Side-chain changes in a minibinder against a bacterial recombinase

The target, a bacterial recombinase family protein or one domain of it: MKIGYARTSTLDQNLDLQLDALKNCGCEKIYQEQISSVKDHRPQLENCLQALRAGDTLYIWRLDRLGRSLKDLINIVTQLQEMDCELVSIKESIDTSTTSGKLTFHLFASLA

The starting binder, 93 residues long: DVFKKIAEEVFKDIKDLAEIIYKYLKAQGGSGDSIKKAIDIIFNILETIYFNKARAYNGTDSDPDEKDIEEFRKELKKEIEKQIKKLLKKLKQ

Computed backbone of the complex, before any changes:
Amino acid sequence: MKIGYARTSTLDQNLDLQLDALKNCGCEKIYQEQISSVKDHRPQLENCLQALRAGDTLYIWRLDRLGRSLKDLINIVTQLQEMDCELVSIKESIDTSTTSGKLTFHLFASLA
Amino acid sequence: DVFKKIAEEVFKDIKDLAEIIYKYLKAQGGSGDSIKKAIDIIFNILETIYFNKARAYNGTDSDPDEKDIEEFRKELKKEIEKQIKKLLKKLKQ
């Protein structure tokens, strides 16, 4: 299943661009929230991660939508790998389902 | 200049990430395609940290100005390539 996550601190054209990109990838369900990146609590990201099942793919616009720090990114990416989920980041053209994209998981596993 | 200080903090992480890439490339045989992908991944990670630190400093989710972003991206790519080249020389020894 293709599941999207979008985040912005403002209601603007940037959110529309994220939603359009996620829809164009065929995301069936999109979790979205408007919350500052400095906040610890991201309830829609939590809901998104809880909804994931093995074989699902999480789509995001950019890595910075997912994590606010290196430690955050490590934790979330490691969680996705442990759940047997794939990650696609559209802007960076990262796709962990590809042979080259699996380097993303190896790097984060080495950082952990 | 706040954003310059944030960039300097991010650049400190380059060495640590480059060492991890070195270990990975040593284990994988160090192909040119693997090196390019590793550089791209480090760049994306550090760019993400830069934006998050910049937004946290001001207490808002505001981006740095475009001139600062452009300068940061150019310097980041240059420094990553420099560190990877150093480690690749060690790999051939």

The site lay mainly on the target's helices. It included a nonpolar stretch from T99 to L111, the neighbouring E92 and I94, and a segment from R62 to L73 that mixed leucines with charged residues. All structures and binding effects were computed, and none was measured. The starting binder could not be placed on the target with confidence. Each mutant was made from the incumbent, the best design up to that point, and compared with it.

1. I20K/I21L/F51Y reduced predicted binding. The changes put a charge and a differently branched side chain into the binder's first helix and a hydroxyl into its second. Neither parent nor mutant had a reliable pose, so contacts could not explain the decline.

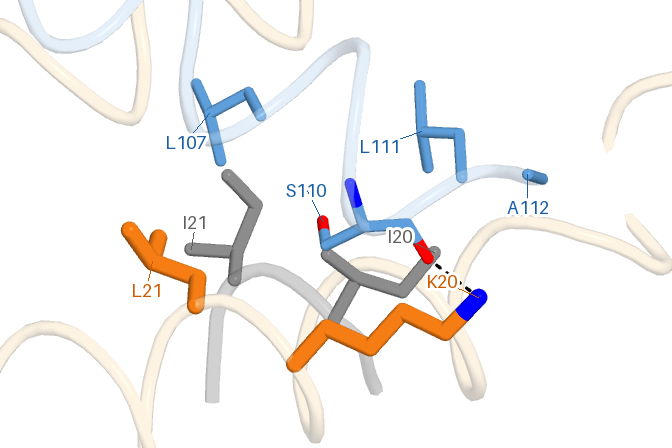
I20K/I21L near target L107, S110 and L111, with old side chains in gray, new ones in orange and target residues in blue. Each close-up shows one of several predicted models, with close polar atoms joined by dashes; some don't hold up in repeat predictions, and the text doesn't count them.

2. Y24F/S34H was predicted to be neutral. The first helix lost a hydroxyl and the second gained an imidazole ring, but the binder's placement remained uncertain. The starting design stayed the incumbent.

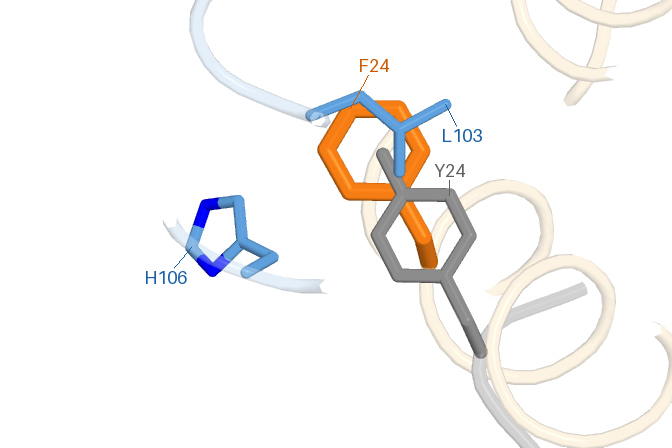
Y24F beside target L103 and H106.

3. With D13K/N44I/F51I, the modelled interface improved greatly, and a defined pose emerged. In the second helix, I44 lay against target L63, E92 and I94, while I51 only grazed target R62 and D64. In the first, K13 met target L70 and L111. Replacing a polar amide with isoleucine plausibly suited the hydrophobic L63 and I94, although no change was tested alone. All three were carried forward.

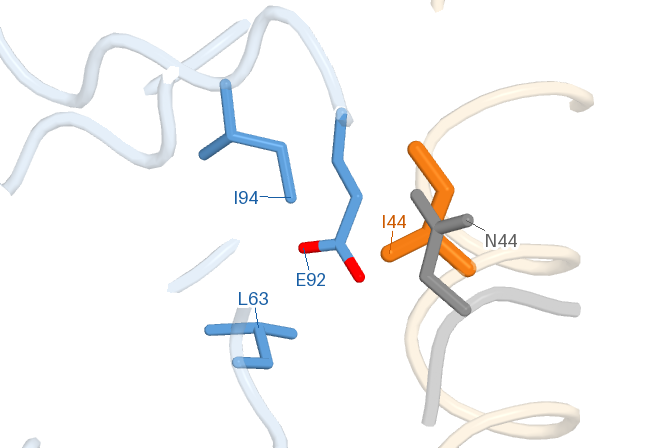
N44I with target L63, E92 and I94.

4. K13F/T60N left predicted binding essentially unchanged. Phenylalanine reached the same target leucines, L70 and L111, as lysine had, which suggested that lysine's charge was dispensable there. In the loop, position 60 lost a faint contact with target V38, while binder D61 gained a hydrogen bond to target S37. The incumbent was retained.

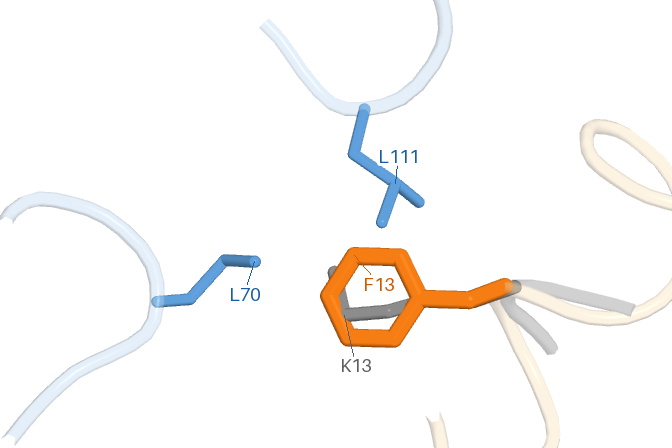
K13F next to target L70 and L111.

5. T48I was predicted to be strongly deleterious. T48, in the second helix, had rested on target L63 and D64, whereas isoleucine met target L73 in a shifted pose. Binder Y24 gained a hydrogen bond to the backbone of target T99, but I44 lost target L63 and K13 lost target L111. The larger, wholly nonpolar side chain probably did not fit the space that threonine had occupied.

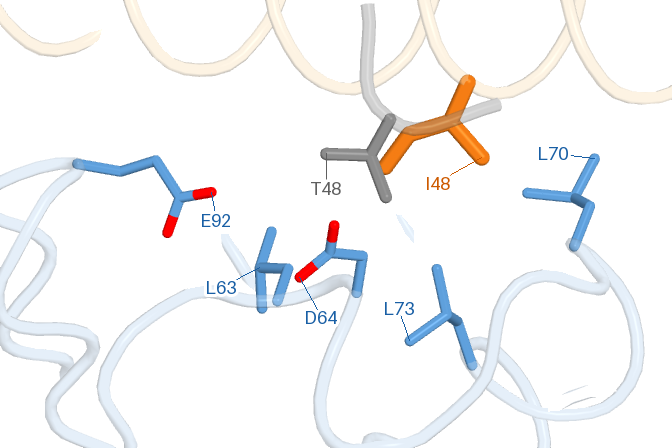
T48I among target L63, D64, L70, L73 and E92.

6. Y24W/K37Y/R55F sharply reduced predicted affinity, and the pose became unreliable. In the incumbent, Y24 had contacted target S100 and L103, K37 had touched target S100, and R55 had formed a salt bridge with target D64. Phenylalanine could not supply that bridge, and the other new rings may have crowded the surface near S100, but these effects could not be separated.

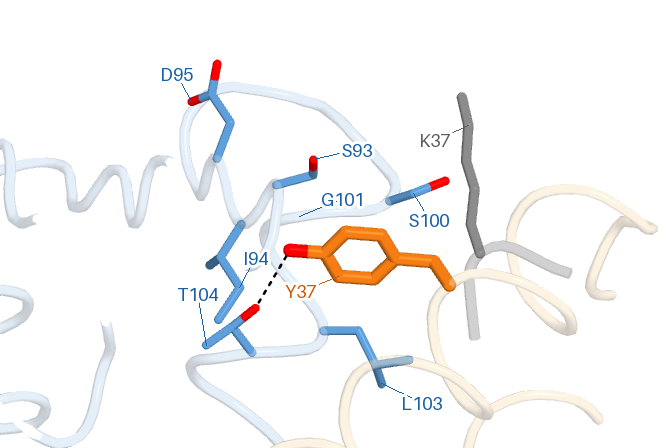
K37Y near target I94, S100, L103 and T104.

7. Predicted binding was reduced by I41M. This second-helix residue exchanged its contact with target L103 for target I94 and L107. Meanwhile, binder Y24 lost target S100 and I44 lost target L63. The longer, more flexible methionine seemed to reach new partners at the expense of its neighbours' packing, and I41 was kept.

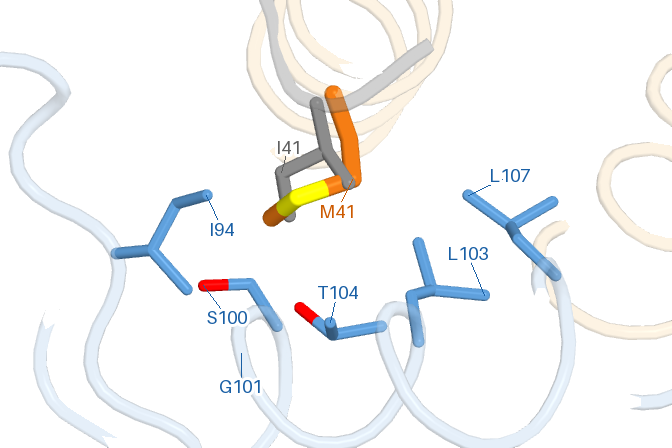
I41M amid target I94, L103, T104 and L107.

8. Under D16S/I21W/I45L, the modelled interface deteriorated badly, leaving no dependable pose. Binder D16 had made a backbone hydrogen bond to target S110, I21 had contacted target L103 and L107, and I45 had covered target L107 and F108. Since both isoleucines faced the same hydrophobic helix, a bulky indole or altered branching could have spoiled the fit. The individual contributions were unknown.

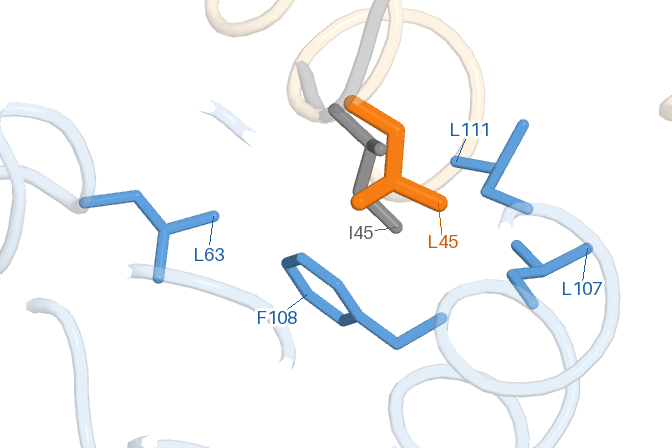
I45L facing target L63, L107, F108 and L111.

9. N52L/D61G increased predicted affinity. N52, in the second helix, had hydrogen-bonded to the backbone of target G67 and touched target R68 and S69. Leucine gave up that bond but kept the other contacts and added target D64 and L73, the latter a natural hydrophobic partner. Binder R55 also gained a hydrogen bond to the backbone of target D64. In the loop, glycine lost the contact that D61 had made with target S9. Both changes passed into the new incumbent.

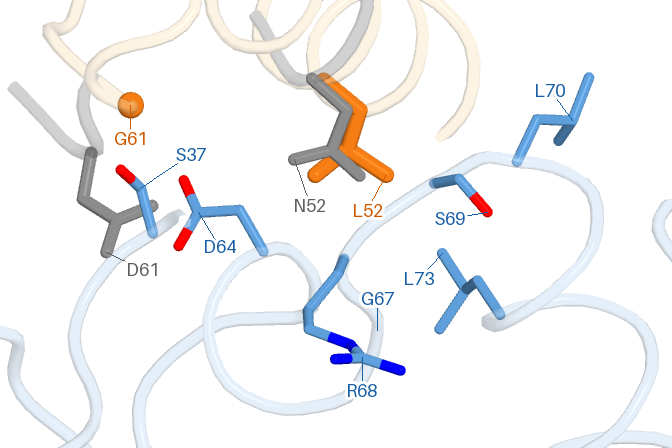
N52L/D61G with target S37, D64, G67, R68, S69 and L73.

10. K13L/I45E was expected to hurt binding severely. L13 lost lysine's contact with target L111. E45 still lay against target T104, L107 and F108, and even hydrogen-bonded to the backbone of F108, but binder L17 and I20 both lost target L107. A carboxylate is costly to strip of water and bury among nonpolar groups, making I45E the likelier cause, though it was not isolated.

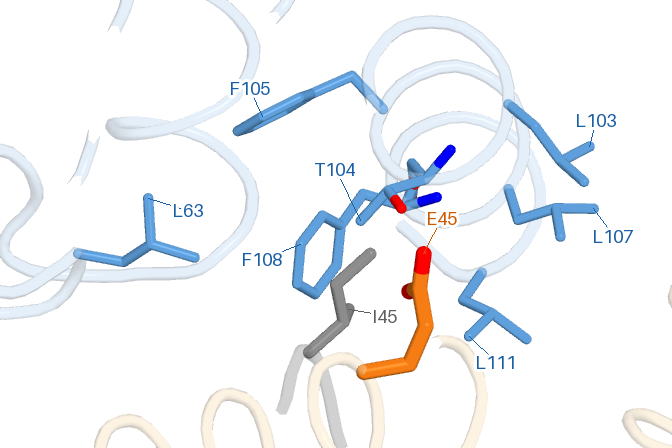
I45E against target T104, L107, F108 and L111.

11. I45V alone produced a large decrease in predicted affinity. Valine, one methylene smaller, retained target L107 and F108 but no longer reached target T104. Binder I41 picked up T104, and T48 and I49 closed on F108, while I20, Y24 and T48 lost target H106, S100 and D64, respectively. The interface apparently rearranged around the smaller residue, implying that hydrophobicity was insufficient without the right size.

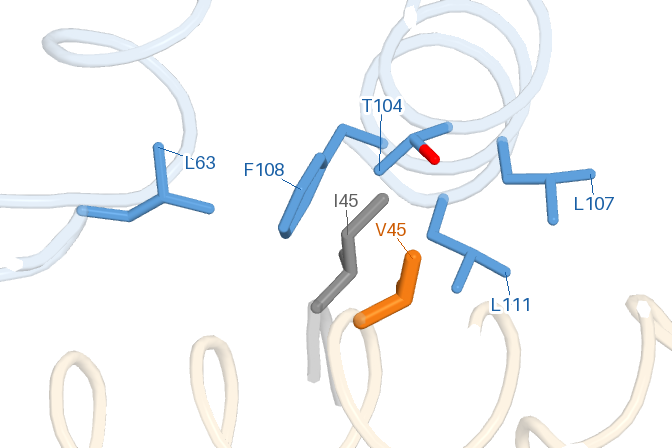
I45V with target T104, L107 and F108.

12. I45V/T60P/G61D was likewise predicted to be highly deleterious. In the loop, P60 contacted target S37 and V38, and D61 hydrogen-bonded to target S37. The helical contacts, however, changed just as they had with I45V alone. The added loop contacts evidently did not make up for the valine.

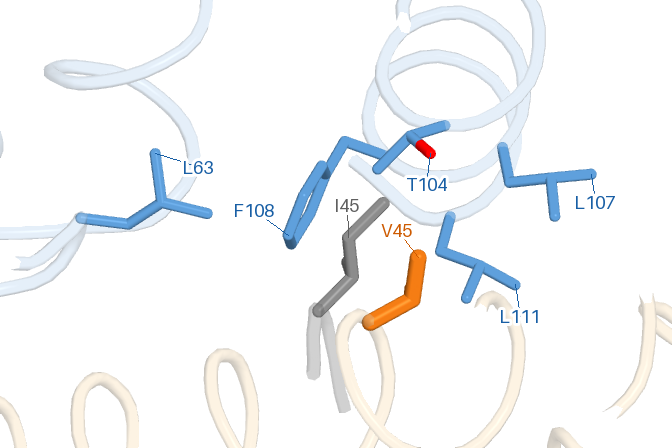
I45V near target L63, T104, L107, F108 and L111.

13. K13R/L17I/I45L lowered predicted affinity. In the first helix, R13 preserved the contact with target L111, and I17 preserved those with target L107 and L111. L45 kept target L107 and F108 but traded target T104 for L111, and binder L52 lost target R68. The result was consistent with a preference for isoleucine's shape at 45, although the other changes might have contributed.

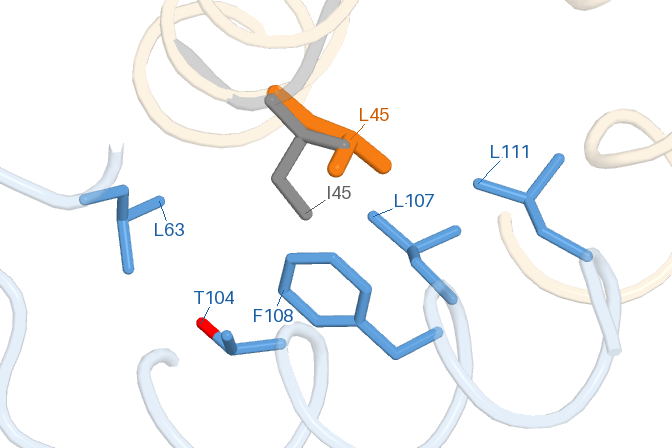
I45L beside target T104, L107, F108 and L111.

14. Predicted binding improved with I21M, which entered the incumbent. In the preceding incumbent, I21 had only brushed target L107, whereas methionine settled against target L103. Nearby, binder Y24 left target S100 for T99 and H106 and hydrogen-bonded to the T99 backbone, while K13 lost target L111. The unbranched side chain probably seated the first helix better. The new Y24 contacts were no guarantee of improvement, since they had also appeared with T48I.

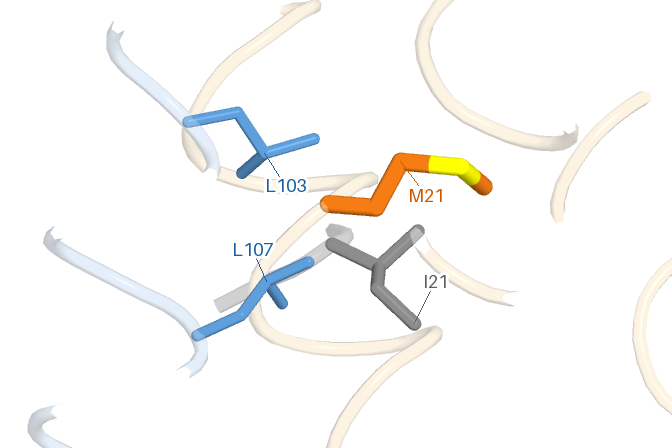
I21M with target L103 and L107.

15. The modelled interface deteriorated markedly with S34Y/R55N/G61D, and the pose shifted. Y34 lost serine's slight contact with target S100. R55 had formed a salt bridge and a backbone hydrogen bond with target D64, despite lying near the like charges of target R7 and R65. The shorter, neutral asparagine offered D64 only hydrogen bonding. D61 gained a salt bridge to target R7 and hydrogen bonds to target S9 and S37, but binder L17 and I20 lost contacts along the hydrophobic helix. Loss of the arginine was a plausible cause, though an unproven one.

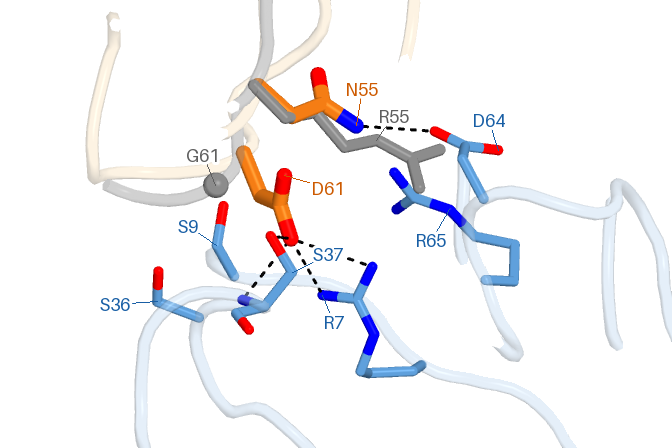
R55N/G61D near target R7, S9, S37, D64 and R65, with the old binder laid onto the new pose.

16. G61D by itself was predicted to be neutral, so glycine stayed. The aspartate touched target S9 and hydrogen-bonded to target S37, while binder L52 lost target L73. These loop contacts brought no net gain. By inference, N52L had supplied the benefit in mutant 9, and S34Y, R55N or both had driven the decline in mutant 15.

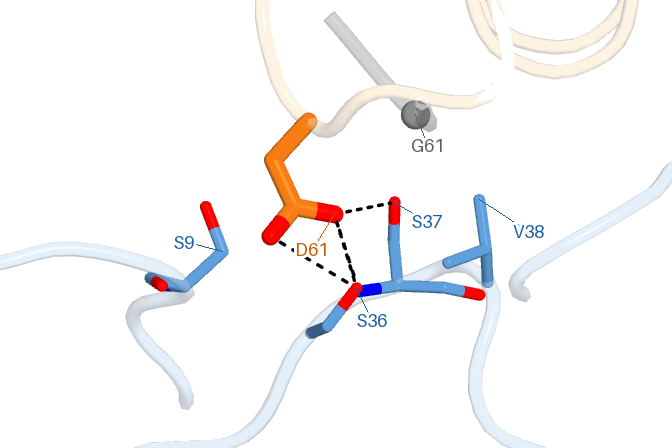
G61D alongside target S9, S36, S37 and V38.

17. Y22F/I49V greatly reduced predicted binding. Neither residue at position 22 made a persistent contact with the target. I49, in the second helix, had spanned target L70 and L111, but valine reached only L70, and binder I20 lost target H106 and S110. Shortening an interface isoleucine was the more direct explanation, although an indirect effect of Y22F was not excluded.

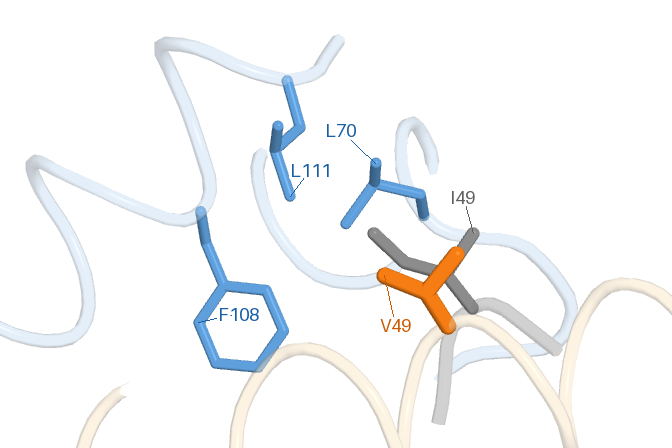
I49V near target L70, F108 and L111.

The best design was mutant 14, which carried D13K/I21M/N44I/F51I/N52L/D61G. It had a confidently modelled interface and far better predicted binding than the starting binder.

Its sequence: DVFKKIAEEVFKKIKDLAEIMYKYLKAQGGSGDSIKKAIDIIFIILETIYILKARAYNGTGSDPDEKDIEEFRKELKKEIEKQIKKLLKKLKQ

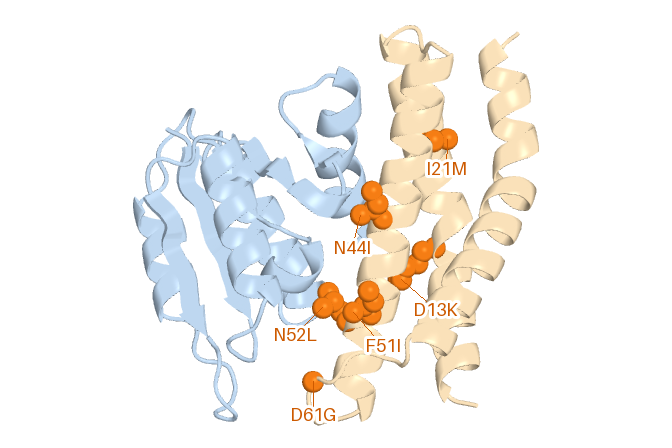
The final complex, with the target in pale blue, the binder in pale orange and side chains that differ from the start as orange spheres.

For this target, the predictions favored two helices presenting closely fitted nonpolar side chains. On the binder's first helix, L17, I20 and a flexible M21 covered target L103, H106, L107, S110 and L111, while Y24 hydrogen-bonded to the backbone of target T99. On the second, isoleucines at 41, 42, 45 and 49 met target T104, L107, F108, L111 and L70, with direct evidence for isoleucine over methionine at 41 and over valine at 45. Hydrophobic residues were also favored at 44, facing target I94, and at 52, facing target L73. Target D64 was best served by a small threonine at 48 and, probably, a salt-bridging arginine at 55.

The predictions argued against shortening I45 or I49, placing a charge at 45, enlarging T48 or giving up R55. Tryptophan at 21 or 24 appeared only in combinations that lost the pose. Extra polar contacts from the loop at 61 brought no predicted gain and did not offset poorer packing between the helices and the target.